The starting design is an antibody Fv, with a heavy chain (HC) and a light chain (LC), modelled against a calcium-binding protein from Pseudomonas. Every structure and binding effect described here is computed, not measured.

Target: MATINGNNNANTLTGGAPADTLNGQGGNDTLDGGAGNDLLIGGRGNDTYRFGLGYGADVVDNSGGTNNDVDVIALISINASDIRLYRIGNDLVLTLLASGETLTVSQYFLDADHAIDRTSELNLPIDNR

Starting design: VH: EVKLEESGAELVRPGASVTLSCAASGYTFTKYNLHWVKQPPVGGLEWIGTLVPQFNDAAYNQNFKGRATLTADKSSSTAYMELRSLTSEDSAVYYCTRIEYYSDDGYYVASLLYWGQGTSVTVSS VL: DIQMTQSPSSLSASLGGKVTITCQSSQDINNYIGWYQHKPGKGPRLLIHYANRLAPDIPSRFSGSGSGRDYSFSISNLEPEDTATYYCLQLVTYSKTFGAGTKLELK

Folding the sequences together gives this model.
């Protein structure tokens, strides 16, 4: 289990196979936890969280942003028909139907600072694309 | 030990409905998706649908849409499949099966590792 | 839906021999393919996952290979208990798709 820290510049953080913690801090970061059950902390800035088959059960902590940040979930080789979106308390859970793997956005429904603004290639309720 | 215990054989008439059960034990029922698979007497395996037990939600093979309903009872850790408007072509063995995640060298790979013994359904006039 | 074209539909082989079964997908499935053994009266048994990895407690005489859209499954040192029907399965999309199956008989 590793912690990978960015800085206040734009960073690309890539986790390994074990469970990792990726902390983008400031800047417009791309966080790819890879395999393992990872914790992804975008921090401030417009951050992109990558997710797809083989990523395990990942958690996004988007609490460090502001309501004028534009944060994105980038789905890797995933179509809209292959997913379901669920709510647990204030969390958003994206589930891959084929594998059962999940991406949980902690406190998504709490306020705008926790919300993901859109998902790539999909028109989701958190996204006007 | 993960176990999927399916209900006993069914003999039903055409046009009727049947409900099959799959009682899960040895794991946390809501943490894994369950799938239903048909094995006809002639031909190969066919996926029927996927149950997401935590949310009692399901996705279906188009060939069974409108005729199959998958549900979960969290309190008994039991999955159910209802098949309606049965015909002789529905005579088959029906399996429930569970996803397993393999962490080989830390990479997650999903597969259908655990299978029930199957429930035989015979539709006869 | 992803189509899985499995061949051959049946095989006859000798004890101690080797057989190879293929599956071709209609699109790239990035090794998200499993191989299953099915015998009457029993549930299917996972043999190979992720194209080439052995499932738990499966002997190494079972093997898998391939990538992209073209996948192979082999059994070496054939034993009488290998008489069964074998299936490939893709696990990329929600609409899971099995190959048509290959019936293996030993002489």
């Amino acid at each position: 289990m590793a912690t990978i820290n960015g800085n206040n510049n734009a960073n690309t953080l890539t986790g390994g196979a074990p469970a990792d913690t990726l902390n983008g801090q400031g800047g417009n970061d791309t966080l790819d936890g890879g395999a393992g059950n990872d914790l992804l902390i975008g921090g401030r800035g417009n951050d992109t969280y990558r997710f797809g088959l083989g990523y395990g059960a990942d958690v996004v902590d988007n609490s460090g942003g502001t309501n004028n940040d534009v944060d994105v979930i980038a789905l890797i080789s995933i179509n809209a028909s292959d997913i379901r979106l669920y709510r647990i308390g204030n969390d958003l859970v994206l589930t891959l139907l084929a594998s059962g793997e999940t991406l949980t956005v902690s406190q998504y429904f709490l306020d705008a600072d926790h919300a993901i603004d859109r998902t790539s290639e999909l028109n989701l309720p958190i996204d006007n694309r | 030990e993960v176990k999927l215990e399916e209900s006993g054989a069914e003999l039903v008439r055409p046009g009727a409905s049947v409900t099959l059960s799959c009682a899960a034990s040895g794991y946390t029922f809501t943490k894994y998706n369950l799938h239903w698979v048909k094995q006809p007497p002639v031909g190969g395996l066919e996926w029927i649908g996927t149950l997401v037990p935590q949310f009692n939600d399901a996705a279906y093979n188009q060939n069974f849409k409108g005729r199959a309903t998958l549900t979960a009872d969290k309190s008994s850790s039991t999955a159910y499949m209802e098949l309606r408007s049965l015909t002789s072509e529905d005579s088959a063995v029906y399996y429930c099966t569970r996803i397993e995640y393999y962490s080989d060298d830390g990479y997650y790979v999903a597969s259908l590792l655990y299978w029930g013994q199957g429930t035989s359904v015979t539709v006869s006039s | 839906d992803i189509q899985m074209t499995q061949s051959p539909s049946s095989l006859s082989a000798s004890l101690g021999g080797k057989v190879t079964i293929t599956c071709q997908s209609s699109q790239d499935i990035n090794n998200y393919i499993g191989w299953y053994q099915h015998k009457p009266g029993k549930g299917p048994r996972l043999l190979i996952h992720y194209a080439n990895r052995l499932a738990p407690d499966i002997p190494s005489r079972f093997s898998g290979s391939g990538s992209g859209r073209d996948y192979s499954f082999s059994i070496s040192n054939l034993e009488p208990e290998d008489t069964a029907t074998y299936y490939c399965l893709q696990l990329v999309t929600y609409s899971k798709t099995f190959g048509a199956g290959t019936k293996l008989e030993l002489k």

Numbering runs sequentially along each chain, not by an antibody scheme. In CDR-H2, HC Val52, Phe55 and Asp57 gather around target Tyr86 on a strand, and HC Asp57 forms a salt bridge with target Arg84. CDR-H3 lies across target Ser99 to Glu101 and reaches the loops at Gly36 and Gly54. LC Tyr32 meets target Leu53, while CDR-L3 contacts target Ser81, Asp82 and Leu97. This design is the current lead until a mutant outranks it.

## Mutant 1

What do HC p.Gln54Tyr and p.Ala59Gln do in CDR-H2?

Prediction: The mutant comes out far behind. HC Gln54 only grazes target Ile88, and HC Ala59 only brushes target Arg84 and Leu97. The larger replacements may crowd the strand, but no reliable pose emerges to show it.

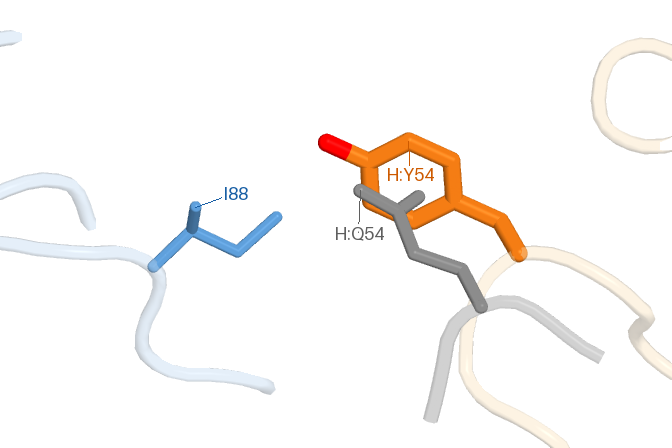
HC p.Gln54Tyr beside target Ile88, with the old side chain gray, the new one orange and target residues blue. The close-ups each come from a single predicted structure, whose polar contacts are dashed; some don't hold up in repeat predictions, and the text doesn't count them.

## Mutant 2

How does HC p.Asn33Leu fare with HC p.Tyr101Lys?

Prediction: The pair is predicted to bind more tightly. In CDR-H1, the glancing HC Asn33 gives way to a leucine that packs against target Leu97 and Gly100, plausibly a better nonpolar match. In CDR-H3, HC Lys101 keeps the tyrosine's contact and backbone hydrogen bond with target Gly100 but gives up Ser99 and Glu101. LC Lys96 gains a hydrogen bond to the target Leu97 backbone. Neither edit is isolated, and both carry forward in the current lead.

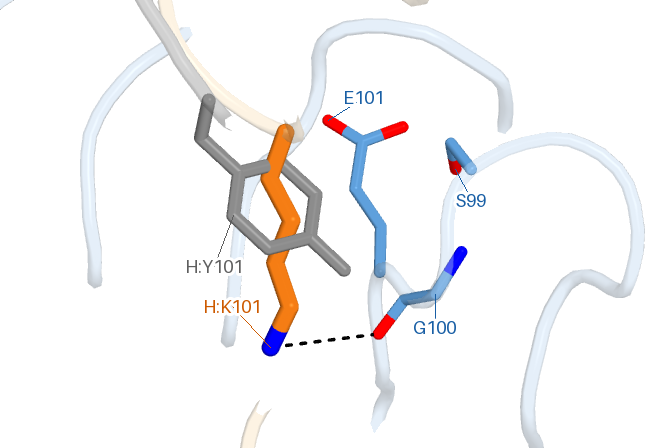
HC p.Tyr101Lys with target Ser99, Gly100 and Glu101.

## Mutant 3

What follows from HC p.Leu33Asn with LC p.Tyr32Glu?

Prediction: These edits are predicted to destabilize the complex greatly. HC Asn33 trades packing for a hydrogen bond to the target Leu97 backbone, while LC Lys96 loses its own. LC Glu32, in CDR-L1, loses both the tyrosine's packing and its backbone hydrogen bond at target Leu53. Lost cover on two leucines is a likely cost.

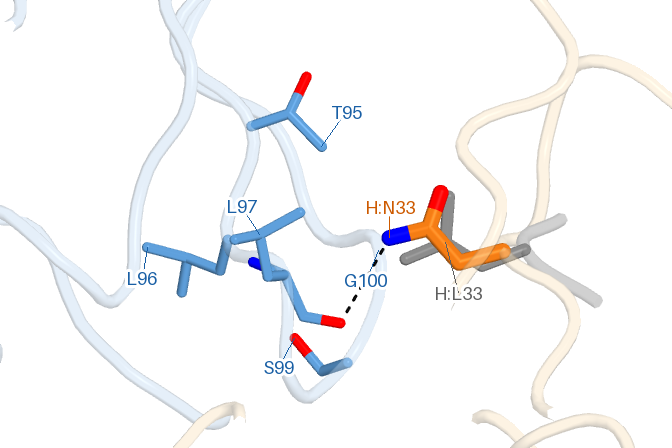
HC p.Leu33Asn with target Thr95, Leu97 and Gly100.

## Mutant 4

What about HC p.Val52Trp and p.Ala110Arg?

Prediction: Much weaker binding is predicted. HC Val52 rests against target Tyr86, and HC Ala110 against target Ser99. Either snug site may lack room for so large a replacement, though the mutant cannot be placed with confidence.

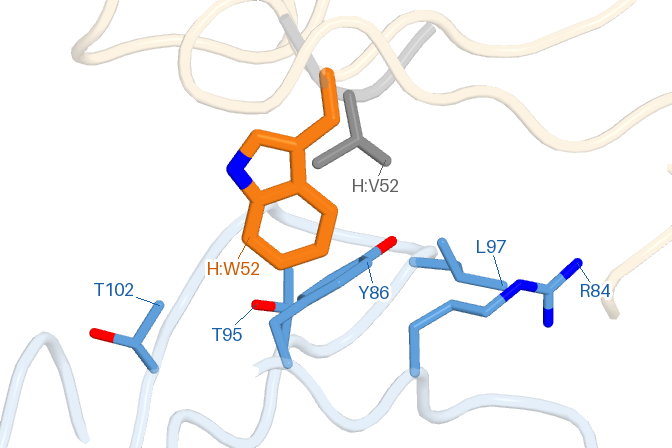
HC p.Val52Trp, laid onto the current lead's pose, near target Tyr86, Thr95 and Leu97.

## Mutant 5

How do HC p.Gly106Glu and p.Tyr107Gln affect CDR-H3?

Prediction: The mutant comes out about level. Before and after, these positions only skim the target loops around Ala17 and Ala35, which probably leaves their chemistry little to act on.

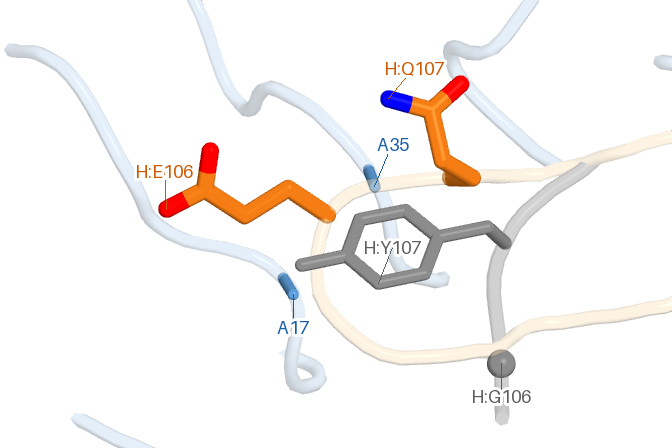
HC p.Gly106Glu and p.Tyr107Gln near target Ala17 and Ala35, with the old binder laid onto the new pose.

## Mutant 6

What happens in CDR-L3 with LC p.Leu91Met and p.Tyr94Phe?

Prediction: Predicted binding is essentially unchanged. LC position 91 stays marginal. LC Phe94 keeps the packing on target Ser81 and Leu97 and the backbone hydrogen bond to Asp82, which it now also packs against. The tyrosine hydroxyl seems dispensable.

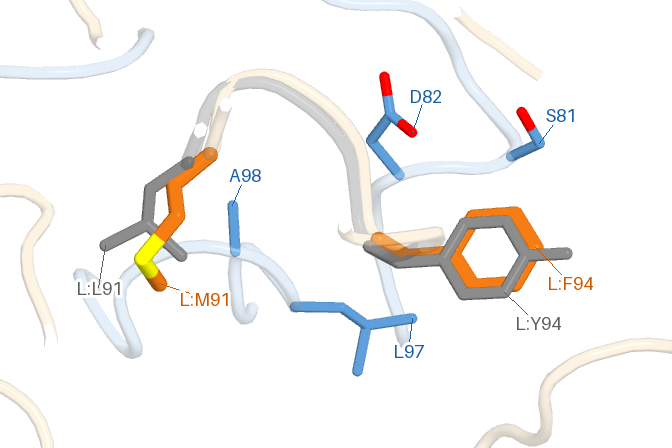
LC p.Tyr94Phe and p.Leu91Met with target Ser81, Asp82, Leu97 and Ala98.

## Mutant 7

Where do HC p.Leu33Ser and p.Thr50Tyr leave the design?

Prediction: It falls far behind, with no trustworthy pose. Serine removes most of the side chain that covers target Leu97 and Gly100, while tyrosine adds bulk where HC Thr50 just reaches that same leucine. Either could be responsible.

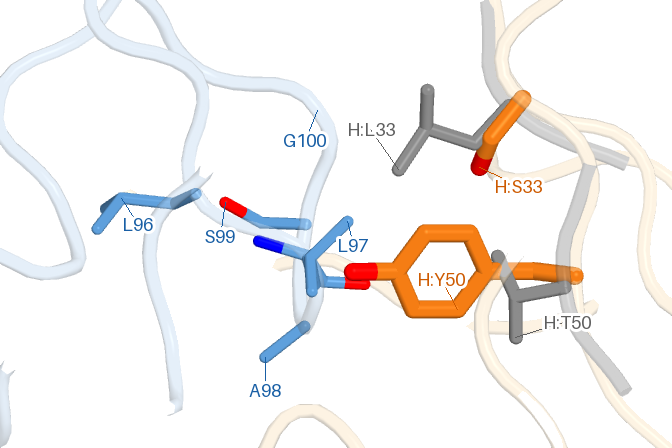
HC p.Leu33Ser and p.Thr50Tyr, laid onto the current lead's pose, near target Leu97 and Gly100.

## Mutant 8

What comes of HC p.Tyr102Phe with LC p.Leu91Val?

Prediction: The two designs roughly tie. Neither ring at HC position 102 holds a steady contact, and LC Val91 merely brushes target Ala98. LC Lys96 moves its hydrogen bond from the target Leu97 backbone to that of Ala98, apparently an even exchange.

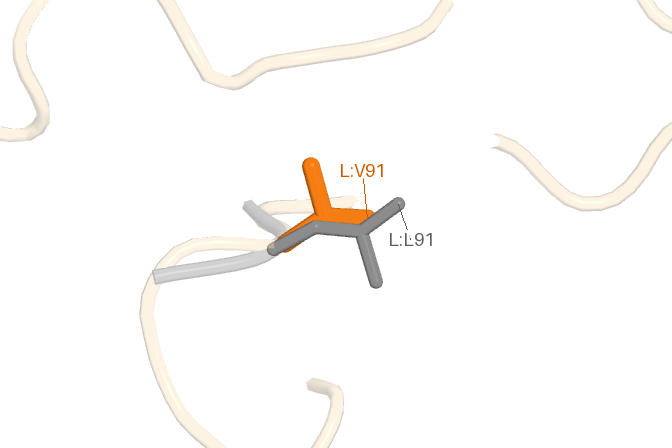
LC p.Leu91Val, with no target residue close enough to be drawn.

## Mutant 9

How do HC p.Leu33Phe and p.Ala58Met compare with the current lead?

Prediction: They come out behind. HC Phe33 adds target Thr95 to the leucine's contacts, and the HC Met58 backbone hydrogen-bonds to target Arg84, although LC Lys96 stops packing on target Ala98. These mostly added contacts do not explain the setback.

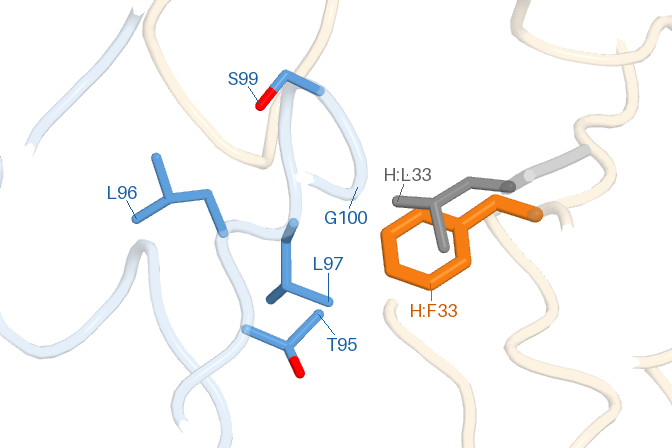
HC p.Leu33Phe with target Thr95, Leu97 and Gly100.

## Mutant 10

What is the effect of HC p.Ile99Leu and p.Tyr102Gln?

Prediction: There is little difference. HC Leu99 packs on target Ser99 as isoleucine does. HC Gln102 newly contacts target Ala35 and Gly56 and hydrogen-bonds to the exposed backbone of Gly36 and Gly54. Possibly offsetting this, HC Lys101 loses its hydrogen bond to target Gly100.

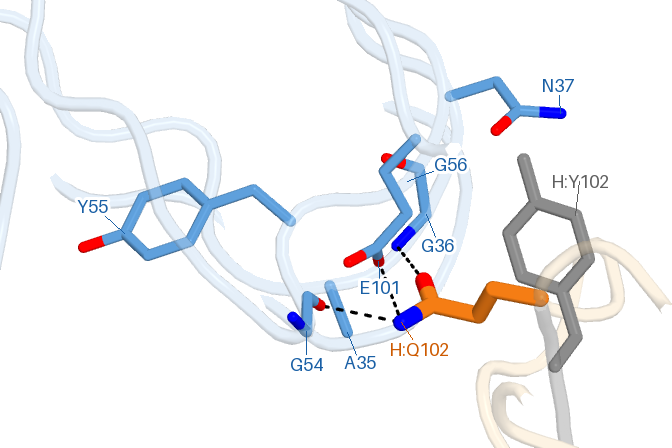
HC p.Tyr102Gln with target Ala35, Gly36, Gly54 and Gly56.

## Mutant 11

What do HC p.Asp57Pro and p.Ile99Val bring?

Prediction: The mutant is predicted to bind far more weakly. HC Pro57 still packs on target Tyr86 but can make neither the hydrogen bond to it nor the salt bridge with Arg84. HC Lys101 also loses its hydrogen bond. Since HC Val99 still contacts target Ser99, the missing carboxylate is the likelier cause, perhaps along with proline's constraint on the loop.

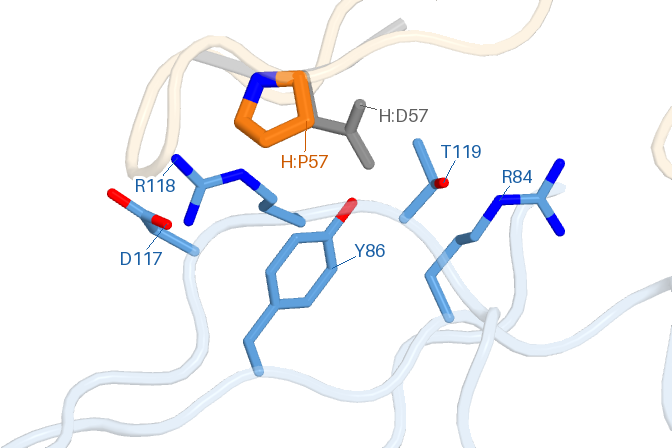
HC p.Asp57Pro with target Arg84 and Tyr86.

## Mutant 12

How does HC p.Val52Leu do alongside LC p.Leu91Gln?

Prediction: The complex is predicted to be about as stable. HC Leu52 keeps target Tyr86 and extends to Thr95 and Leu97, suggesting room for modest growth without clear reward. LC Gln91 remains on the fringe of target Leu53 and Ala98.

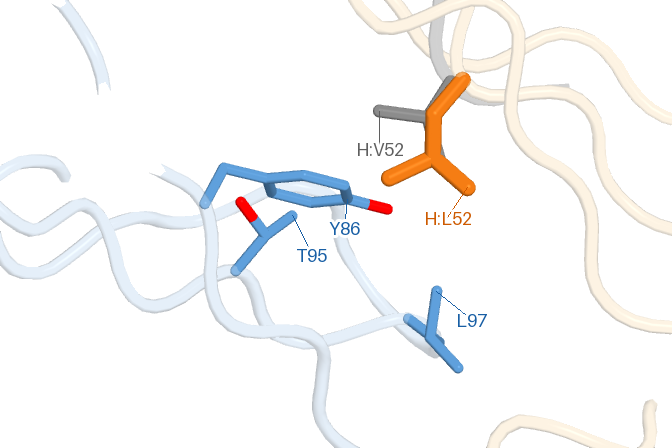
HC p.Val52Leu with target Tyr86, Thr95 and Leu97.

## Mutant 13

What results from HC p.Phe55Asp and LC p.Tyr32His?

Prediction: Together they are predicted to destabilize the complex. HC Asp55 keeps target Tyr86 but loses Ile88, putting a charge on a patch that seems suited to a nonpolar ring. LC His32 packs on target Leu53 without the tyrosine's hydrogen bond. Both losses may contribute.

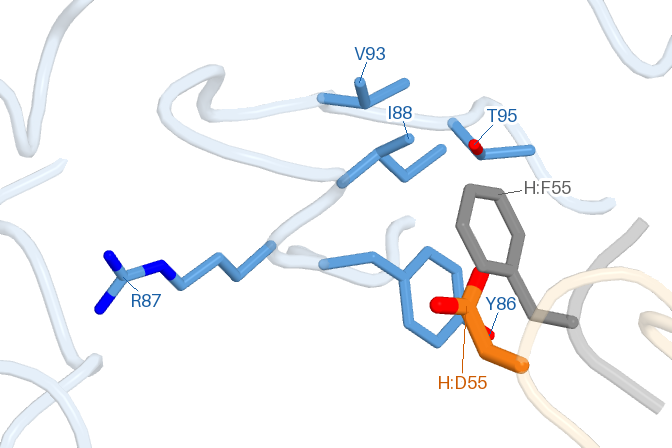
HC p.Phe55Asp with target Tyr86 and Ile88.

## Mutant 14

What if HC p.Tyr102Gln is paired with HC p.Tyr108Leu?

Prediction: The mutant stays about even. HC Gln102 again hydrogen-bonds to the backbone of target Gly36 and Gly54, and HC Lys101 again loses its bond to target Gly100. HC Tyr108 packs on target Ser99 and Glu101 in the current lead, whereas leucine makes no lasting contact, so that ring appears replaceable.

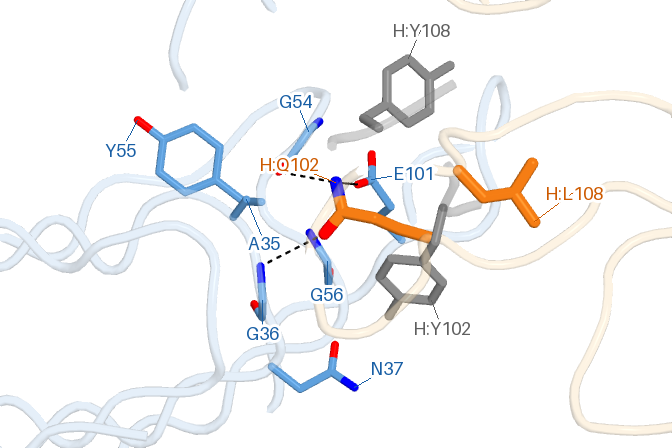
HC p.Tyr102Gln and p.Tyr108Leu with target Gly36, Gly54 and Glu101.

## Mutant 15

How do HC p.Asp57Glu and p.Ala58Gly play out?

Prediction: Weaker binding is predicted. HC Glu57 keeps the charge and both interactions with target Tyr86, yet loses the salt bridge to Arg84, suggesting that side-chain length matters. HC Gly58 drops alanine's faint contact with that arginine and may loosen the loop.

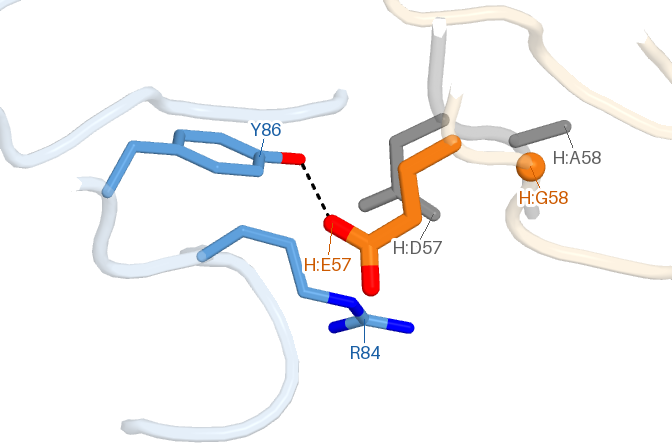
HC p.Asp57Glu and p.Ala58Gly with target Arg84 and Tyr86.

## Mutant 16

What happens with HC p.Tyr108Arg and LC p.Asn30Lys?

Prediction: The mutant comes out ahead. LC Lys30 reaches target Ser77, where asparagine has no steady partner. HC Arg108 gives up the tyrosine's contacts, and HC Val109 takes over at target Glu101. HC Lys101 loses its hydrogen bond, and CDR-L3 loses some packing. The contacts do not clearly explain the gain, though added positive charge may suit this acidic target. Both edits carry forward.

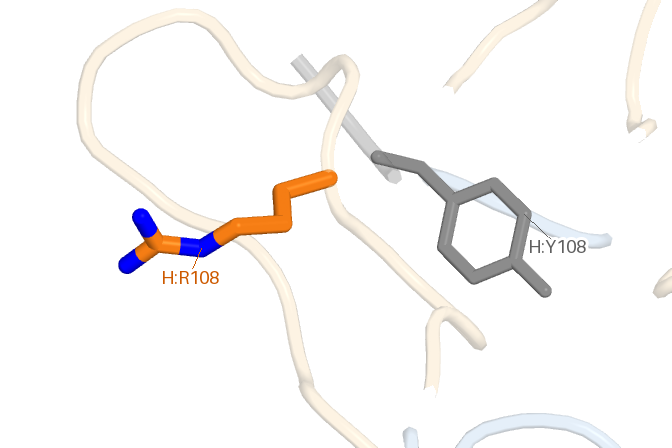
HC p.Tyr108Arg, with the old binder laid onto the new pose and no target residue close enough to be drawn.

The best design overall is mutant 16, carrying HC p.Asn33Leu, p.Tyr101Lys and p.Tyr108Arg with LC p.Asn30Lys. It comes out far ahead of the start in the prediction, and its modelled interface is moderately confident.

Final design: VH: EVKLEESGAELVRPGASVTLSCAASGYTFTKYLLHWVKQPPVGGLEWIGTLVPQFNDAAYNQNFKGRATLTADKSSSTAYMELRSLTSEDSAVYYCTRIEKYSDDGYRVASLLYWGQGTSVTVSS VL: DIQMTQSPSSLSASLGGKVTITCQSSQDIKNYIGWYQHKPGKGPRLLIHYANRLAPDIPSRFSGSGSGRDYSFSISNLEPEDTATYYCLQLVTYSKTFGAGTKLELK

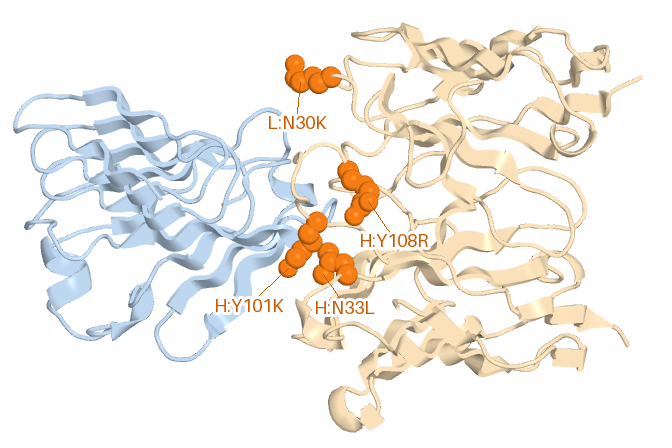
The whole final complex, with the target pale blue, the binder pale orange and side chains that differ from the start as orange spheres.

Because every mutant pairs two edits, preferences at single positions are inferences. The predictions favor aspartate at HC 57 for target Arg84 and Tyr86, supported by phenylalanine at HC 55 and valine or leucine at HC 52. They also favor leucine at HC 33 over target Leu97 and Gly100, tyrosine at LC 32 against target Leu53, and an aromatic ring at LC 94 near target Asp82 and Leu97. Basic residues at HC 101, HC 108 and LC 30 accompany the predicted gains, while LC 91 and HC 102, 106 and 107 tolerate the changes tried.

The predictions argue against losing the salt bridge, placing acids at HC 55 or LC 32, and putting small polar residues at HC 33. Much bulkier side chains at HC 50, 52, 54, 59 or 110 are also suspect, and extra contacts alone do not ensure tighter predicted binding.